# Shaping a minibinder against an Eikenella DUF5376 protein

The target is a DUF5376 family protein from Eikenella.

Target sequence: MKLIYAYWFNPGYNQHEPICLSYEANERNLPSEPDHTTDFEEERILAALLGNSDSLYSAPFAKDKLNNPSVKRQLISTEGWDAEIVGDEVQMRFAFASEDPEDEDYQPILFLPRKEVAYAMEKWLAFLQRDIDPNYSEIIDTKEAYR

Starting binder sequence: MSNVEKLREKIREAARRGIDVTVNPLPWLKRPSDLEKAAKSVVKYFDKIVERALEFIRRYGSPDSPAIMEIAGFRIRIKPRRRRR

Predicted complex (target, then binder):
Amino acid sequence: MKLIYAYWFNPGYNQHEPICLSYEANERNLPSEPDHTTDFEEERILAALLGNSDSLYSAPFAKDKLNNPSVKRQLISTEGWDAEIVGDEVQMRFAFASEDPEDEDYQPILFLPRKEVAYAMEKWLAFLQRDIDPNYSEIIDTKEAYR
Amino acid sequence: MSNVEKLREKIREAARRGIDVTVNPLPWLKRPSDLEKAAKSVVKYFDKIVERALEFIRRYGSPDSPAIMEIAGFRIRIKPRRRRR
Repeated sequence: MKLIYAYWFNPGYNQHEPICLSYEANERNLPSEPDHTTDFEEERILAALLGNSDSLYSAPFAKDKLNNPSVKRQLISTEGWDAEIVGDEVQMRFAFASEDPEDEDYQPILFLPRKEVAYAMEKWLAFLQRDIDPNYSEIIDTKEAYR
Repeated sequence: MSNVEKLREKIREAARRGIDVTVNPLPWLKRPSDLEKAAKSVVKYFDKIVERALEFIRRYGSPDSPAIMEIAGFRIRIKPRRRRR
């Protein structure tokens, strides 16, 4: 998976803020309205998980648990995502989706490789801790987790 | 009423309940038709979004720290107002 960590000007707060983008969506030059409830692509889902992770609580906690090999099962949920470490996977569901398969709002549990989530989260926390620089960006290739 | 106007009304209702909600479109959410579609989704989940944000603030946050979400192409911040003495 490939992600872009960058800064964007948020006019609502008149300041630059961190943002995590899917590389594929950005390369397609999509005015990507994620169909925010039905977009199940791993890269976009990982970007969404990181975008819901802050430097004060959720990213440090998740990074520490993901990187601890003794941790086999741990909730790492954010406000927007129910997320859990289960062995070598991170299992995710959109927080506002239905668990009932017959509901129109139903979404299945999604699976991300734990090592790739750990790599991306560690780099995301480091990015969040930088001084804001509107001209700085990173491309993160999560396949680096296996090298 | 447009979904953007419905979203504004939802935000005003939350404010009357002492809950500050800000909703900012992410940089790729530019066209009015895309904004209207995205607003429809946030309106659909609005009460659940607020409820979950308040739950996270109680469990993990401080009363002065907003809950932050990225949903439907918006960055959403939710914070209960503190009562003044």

Every structure and binding outcome here is a computational prediction, with no assay behind it.

## The binder's strands and second helix

The first variant changes binder N to Y at position 24 and F to E at position 56. N24, on strand 1, touches target N10; F56, on helix 2, rests on target S77, T78 and E79. Better binder, worse binder, or equivalent?

Result: A far worse binder, by prediction. It cannot be placed reliably on the target, so contacts offer no explanation, though E56 might repel target E79. The starting design remains the reference, the best so far.

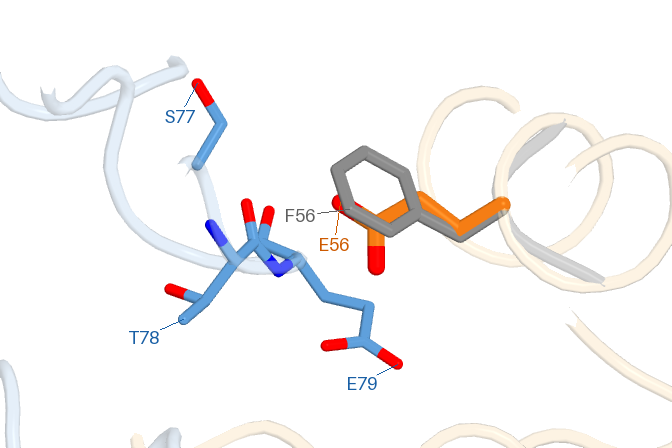
F to E at position 56, overlaid on the starting pose near target S77, T78 and E79, with the old side chain gray, the new orange and target residues blue. Throughout, dashed lines are the polar contacts of just the one model drawn; only those that persist from model to model count as bonds in the text.

Now take N to Q at position 24, S to K at 41 and S to T at 62. N24 touches target N10, S41 grazes target H36, and S62 has no lasting partner. Would one anticipate weaker binding than the reference?

Result: No, comparable binding is predicted, and the reference stays. Q24 hydrogen-bonds to the target's G12 backbone, perhaps an even trade, while K41 and T62 make no stable contact.

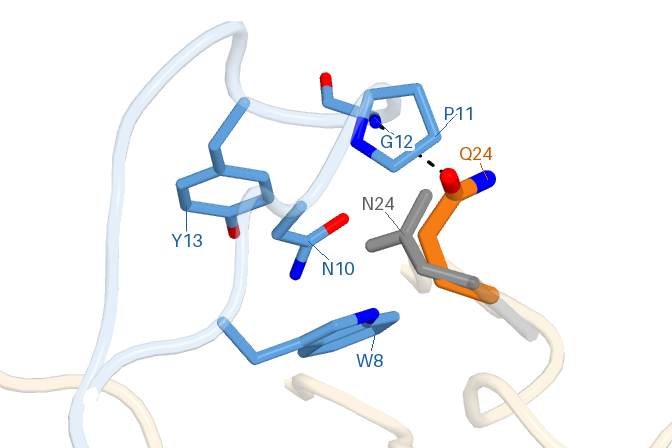
N to Q at position 24, near target N10, G12 and Y13.

Binder E70, on strand 2, touches target G51 and makes a backbone hydrogen bond to target N52. After E to N at position 70, does the binder hold on more or less avidly?

Result: Neither, the prediction suggests, so the change is left out. The N52 bond survives, as it needs no particular side chain. Binder R75 trades a bond to the target's P18 backbone for a salt bridge with D54, and binder N24 leaves target N10.

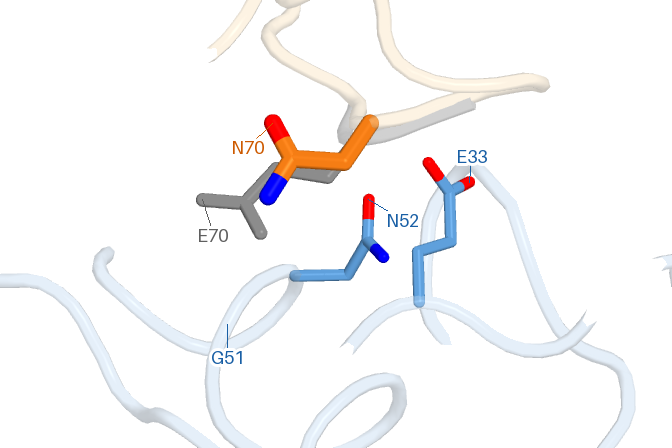
E to N at position 70, near target G51 and N52.

## Around target E33, E79 and F96

Evaluate A to G at position 72, where the binder's loop leans on target H36: better, worse, or equivalent?

Result: A better binder is predicted, and this becomes the reference. G72 makes a backbone hydrogen bond to target E33, although binder M69 leaves target F96. Glycine's flexibility probably lets the loop approach E33.

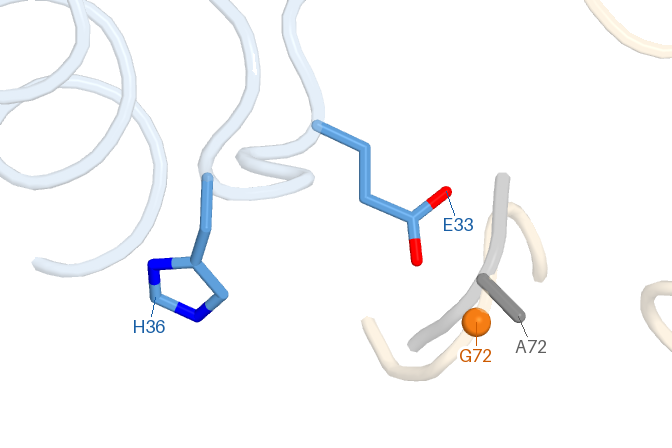
A to G at position 72, near target E33 and H36.

Consider K to H at position 48 and F to Y at 56. K48 lies against target F96, and F56 against target S77 through E79. Should this variant bind less well?

Result: Yes, weaker binding is expected. H48 still meets F96, but Y56 leaves S77 and T78, touching target Y57 and hydrogen-bonding to target D54. That bond may not repay the lost packing, though either change could be responsible.

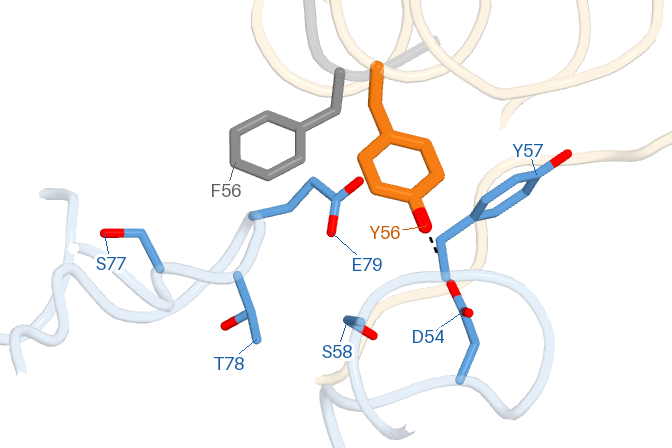
F to Y at position 56, near target D54, Y57 and E79.

Next come Y to I at position 45, I to G at 49 and E to A at 70. Y45 and I49 press on target F96, Y45 hydrogen-bonds to target D105, and E70 meets target G51 and N52. More avid binding, or less?

Result: Less avid, as modelled. I45 keeps F96 but cannot bond to D105, G49 hardly reaches F96, and A70 keeps the N52 bond. Thinner cover over the target's aromatic ring is a plausible cause.

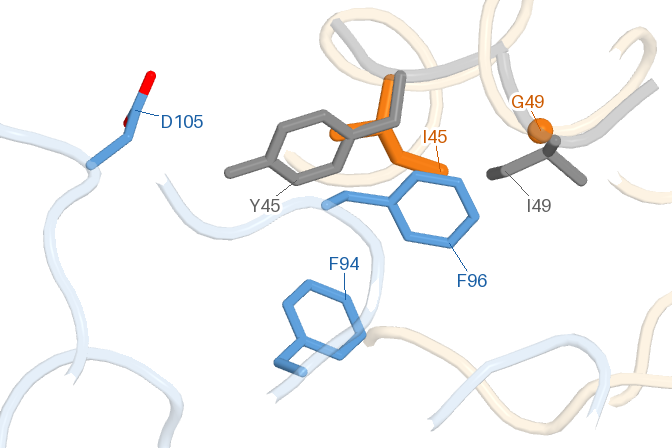
Y to I at position 45 and I to G at 49, near target F94, F96 and D105.

Evaluate E to N at position 70 again, now with binder G72 in place and E70 still contacting target G51 and N52: better, worse, or equivalent?

Result: Worse, by prediction. The N52 bond holds, G51 packing goes, and binder R75 again trades target P18 for D54. The contacts do not explain the drop, but a change's effect evidently can depend on its neighbors.

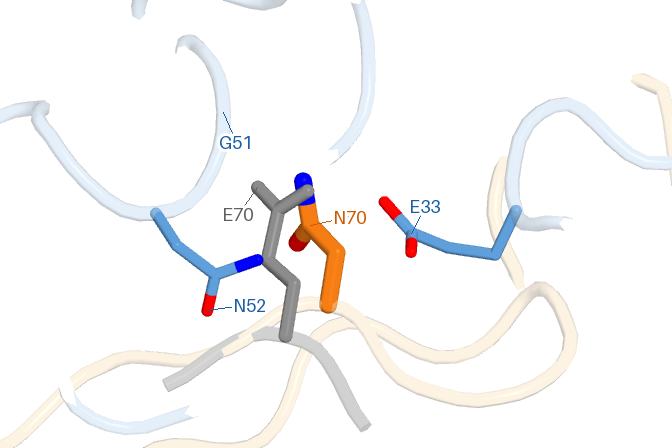
E to N at position 70, near target E33, G51 and N52.

Take N to G at position 24, F to Y at 56 and I to N at 68. N24 touches target N10 and Y13, F56 covers target S77 through E79, and I68 grazes target N52 and E79. Would one anticipate weaker binding?

Result: Yes, weaker binding is predicted. G24 only brushes the target. Y56 hydrogen-bonds to target S58 but leaves S77, while N68 touches target D54 and makes a backbone bond to E79. Lost packing may again outweigh new polar contacts.

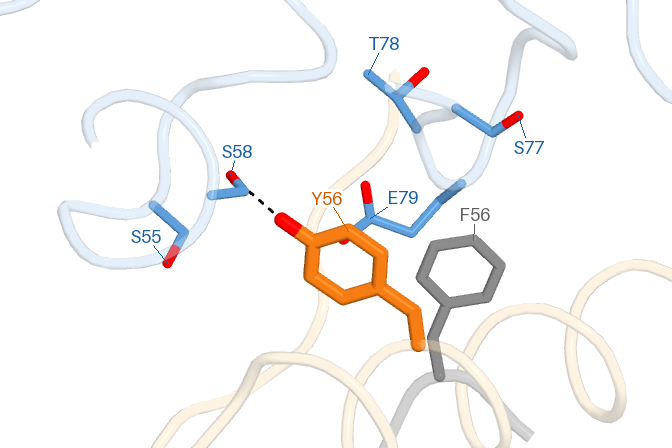
F to Y at position 56, near target S58, T78 and E79.

## The rim of the interface

Now change N to S at position 24, Y to W at 60 and E to N at 70. N24 touches target N10 and Y13, Y60 touches target Y57, and E70 meets target G51 and N52. Does the variant bind more or less avidly?

Result: More avidly, the prediction says, and all three changes enter the reference. S24 hydrogen-bonds to N10, W60 spreads over target Y57, S58 and F61, and N70 keeps the N52 bond. Since N70 alone hurt the same reference, the gain probably comes from the broader aromatic ring, the serine's bond, or the combination.

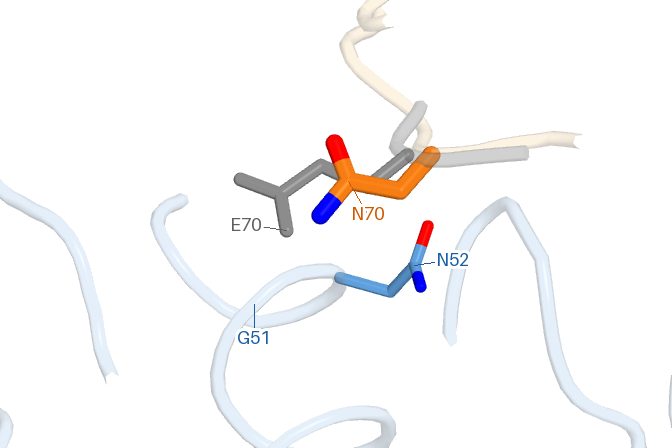
E to N at position 70, beside target G51 and N52.

Evaluate W to H at position 28, M to V at 69 and I to F at 71. W28 lies along target P31 through E33 and hydrogen-bonds to E33; M69 touches target E79 and F96; I71 touches target F94 and F96. Better, worse, or equivalent?

Result: Worse, as computed. H28 shifts to target N29 through P31 and loses the E33 bond, V69 no longer reaches F96, and F71 keeps both partners. The two smaller side chains may fall short.

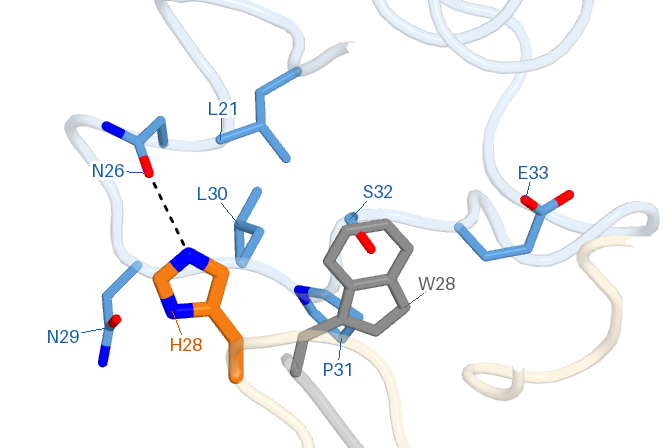
W to H at position 28, near target N29 through E33.

Consider P to A at position 66, in a loop, and F to L at 74, on strand 3. Neither original residue holds a contact with the target. Should binding be weaker?

Result: No, better binding is predicted, and this variant becomes the reference. A66 and L74 also lack lasting target contacts, so the interface does not explain the gain. An effect on the binder's own fold is possible.

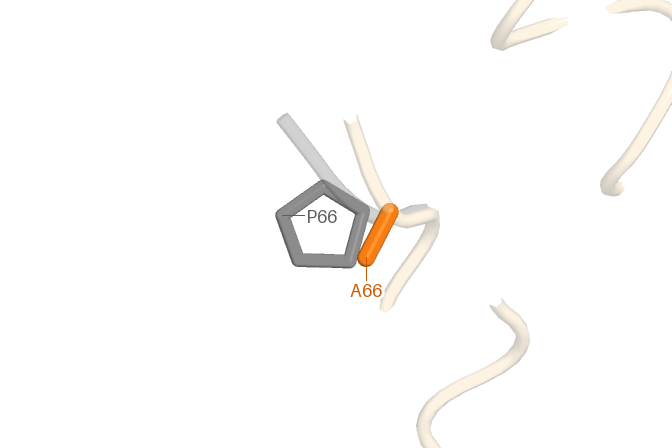
P to A at position 66, with no target residue close enough to draw.

## The aromatic patch and its charged neighbors

Binder F56 now rests on target S58, T78 and E79, and I71 on target F94 and F96. After F to V at position 56 and I to W at 71, is binding more or less avid?

Result: Far less avid, by prediction. V56 retains only E79, while W71 still meets both rings. Valine may leave a gap, tryptophan may crowd its site, or both.

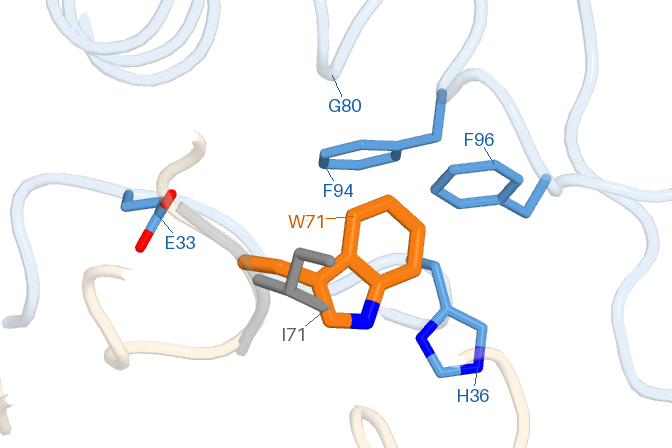
I to W at position 71, near target F94 and F96.

Evaluate K to E at position 48, A to D at 67 and I to E at 68. K48 touches target F96 and bonds to the target's A95 backbone; A67 grazes target E79, with which I68 makes a backbone bond. Better, worse, or equivalent?

Result: A worse binder is predicted. Both bonds disappear, D67 sits near target E79, and E68 near target E17. Repulsion between like charges is a likely contributor.

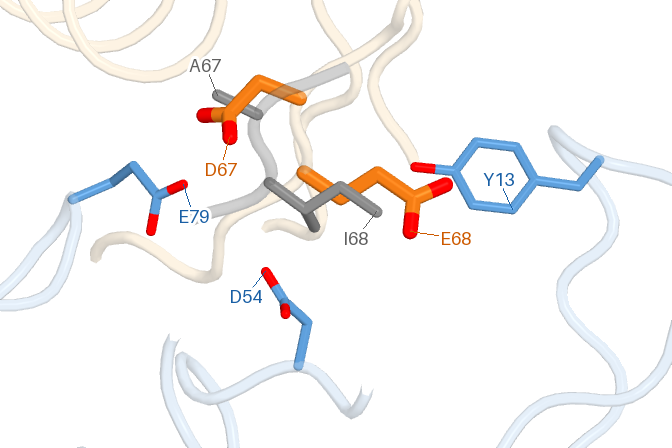
I to E at position 68 and A to D at 67, near target Y13, D54 and E79.

Take A to G at position 66 and R to L at 75. A66 has no regular partner; R75 forms salt bridges with target E17 and D54 and bonds to the target's G51 backbone. Would one anticipate weaker binding?

Result: Yes, weaker binding is expected. L75 merely touches target N52, and G66 stays unengaged. Losing the positive charge between two acids probably matters.

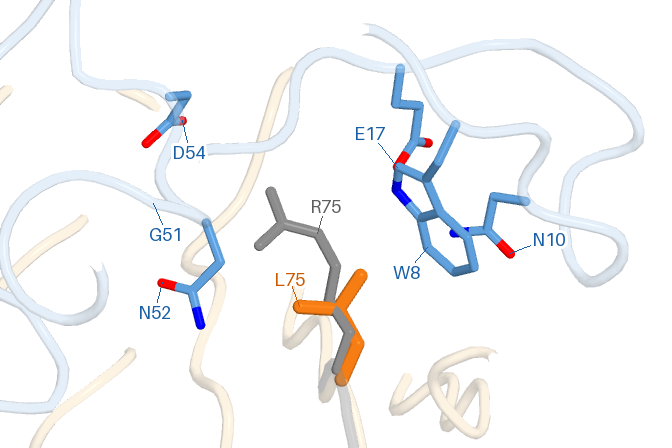
R to L at position 75, near target E17, N52 and D54.

Now change I to R at position 49, I to Y at 71 and R to K at 77. Both isoleucines touch target F96, I71 also touches target F94, and R77 lies against target Y13. More avid, or less?

Result: Far less avid, as modelled. R49 and K77 keep their partners, but Y71 leaves F96 and hydrogen-bonds to target E33 and H36. Bringing charge and polarity into a hydrophobic cluster is plausibly costly.

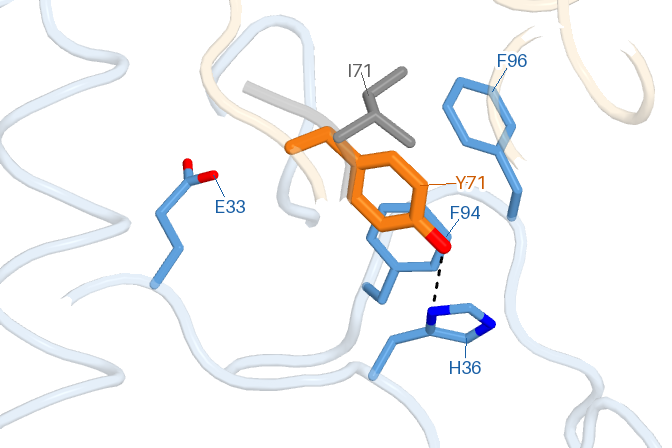
I to Y at position 71, near target E33, H36, F94 and F96.

Evaluate N to V at position 70 and R to V at 75. N70 makes the backbone bond to target N52, while R75 engages target E17, D54 and G51. Better, worse, or equivalent?

Result: Worse, by prediction. V70 keeps its bond, but V75 only touches target W8. As with leucine there, the missing salt bridges are the likely cost.

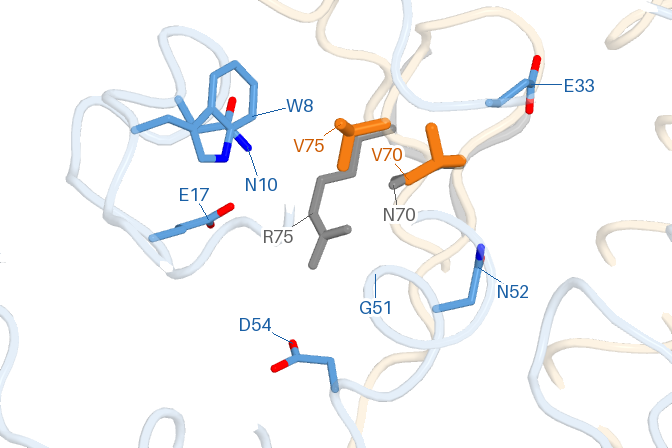
R to V at position 75 and N to V at 70, near target W8, E17, N52 and D54.

Consider L to W at position 26 and R to K at both 52 and 75. L26 touches target W8. R52 bonds to the target's T78, E79 and W81 backbones, pairs with its D82, and lies against its A95 and F96; R75 bridges target E17 and D54. Should this variant bind less well?

Result: Yes, far weaker binding is predicted, with no dependable placement from which to read contacts. Lysine keeps the charge but probably cannot reproduce arginine's web of hydrogen bonds, and the bulk of W26 may also interfere.

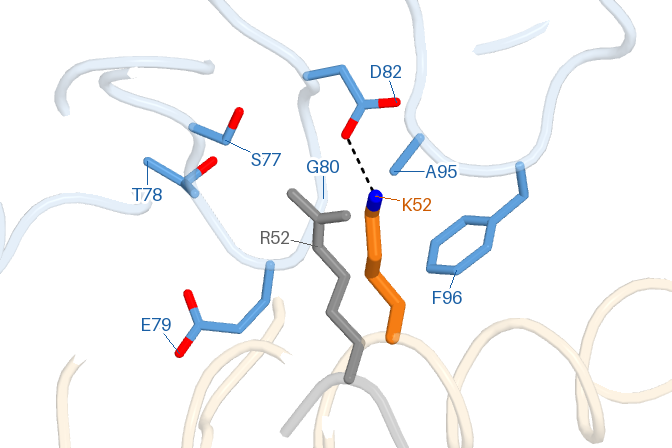
R to K at position 52, near target T78, E79, D82 and F96.

## The whole interface

The best design is the variant that introduces A66 and L74, also carrying S24, W60, N70 and G72. It is predicted to bind far better than the start, with a confidently modelled interface.

Final binder sequence: MSNVEKLREKIREAARRGIDVTVSPLPWLKRPSDLEKAAKSVVKYFDKIVERALEFIRRWGSPDSAAIMNIGGLRIRIKPRRRRR

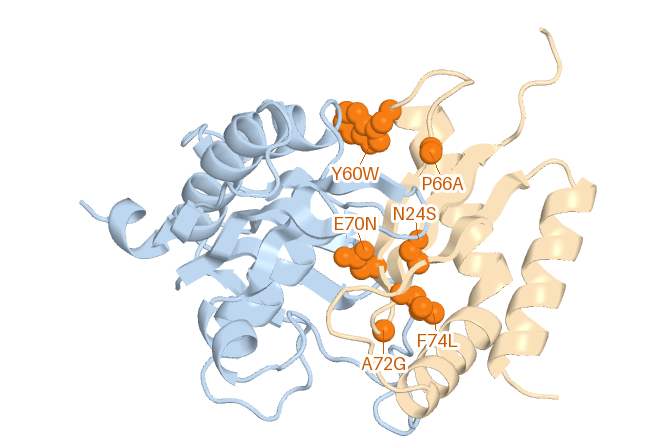
The final complex, with the target pale blue, the binder pale orange and side chains that differ from the start as orange spheres.

What does this target want? The predictions favor hydrophobic cover for target F96 from binder Y45, I49, M69 and I71, along with aromatic side chains nearby: F56 against target T78 and E79, W60 against target Y57 and F61, and W28 along target P31 through E33. They favor arginines at binder positions 52 and 75, facing target D82, E17 and D54. Glycine at 72, in the binder loop whose backbone reaches target E33, is the only gain traced to a single change.

The predictions disfavor new acids near target E17 and E79, replacing either of those arginines or F56, and shrinking, enlarging or charging the hydrophobic residues around target F96. These warnings come from combined changes, so each position's share remains an inference.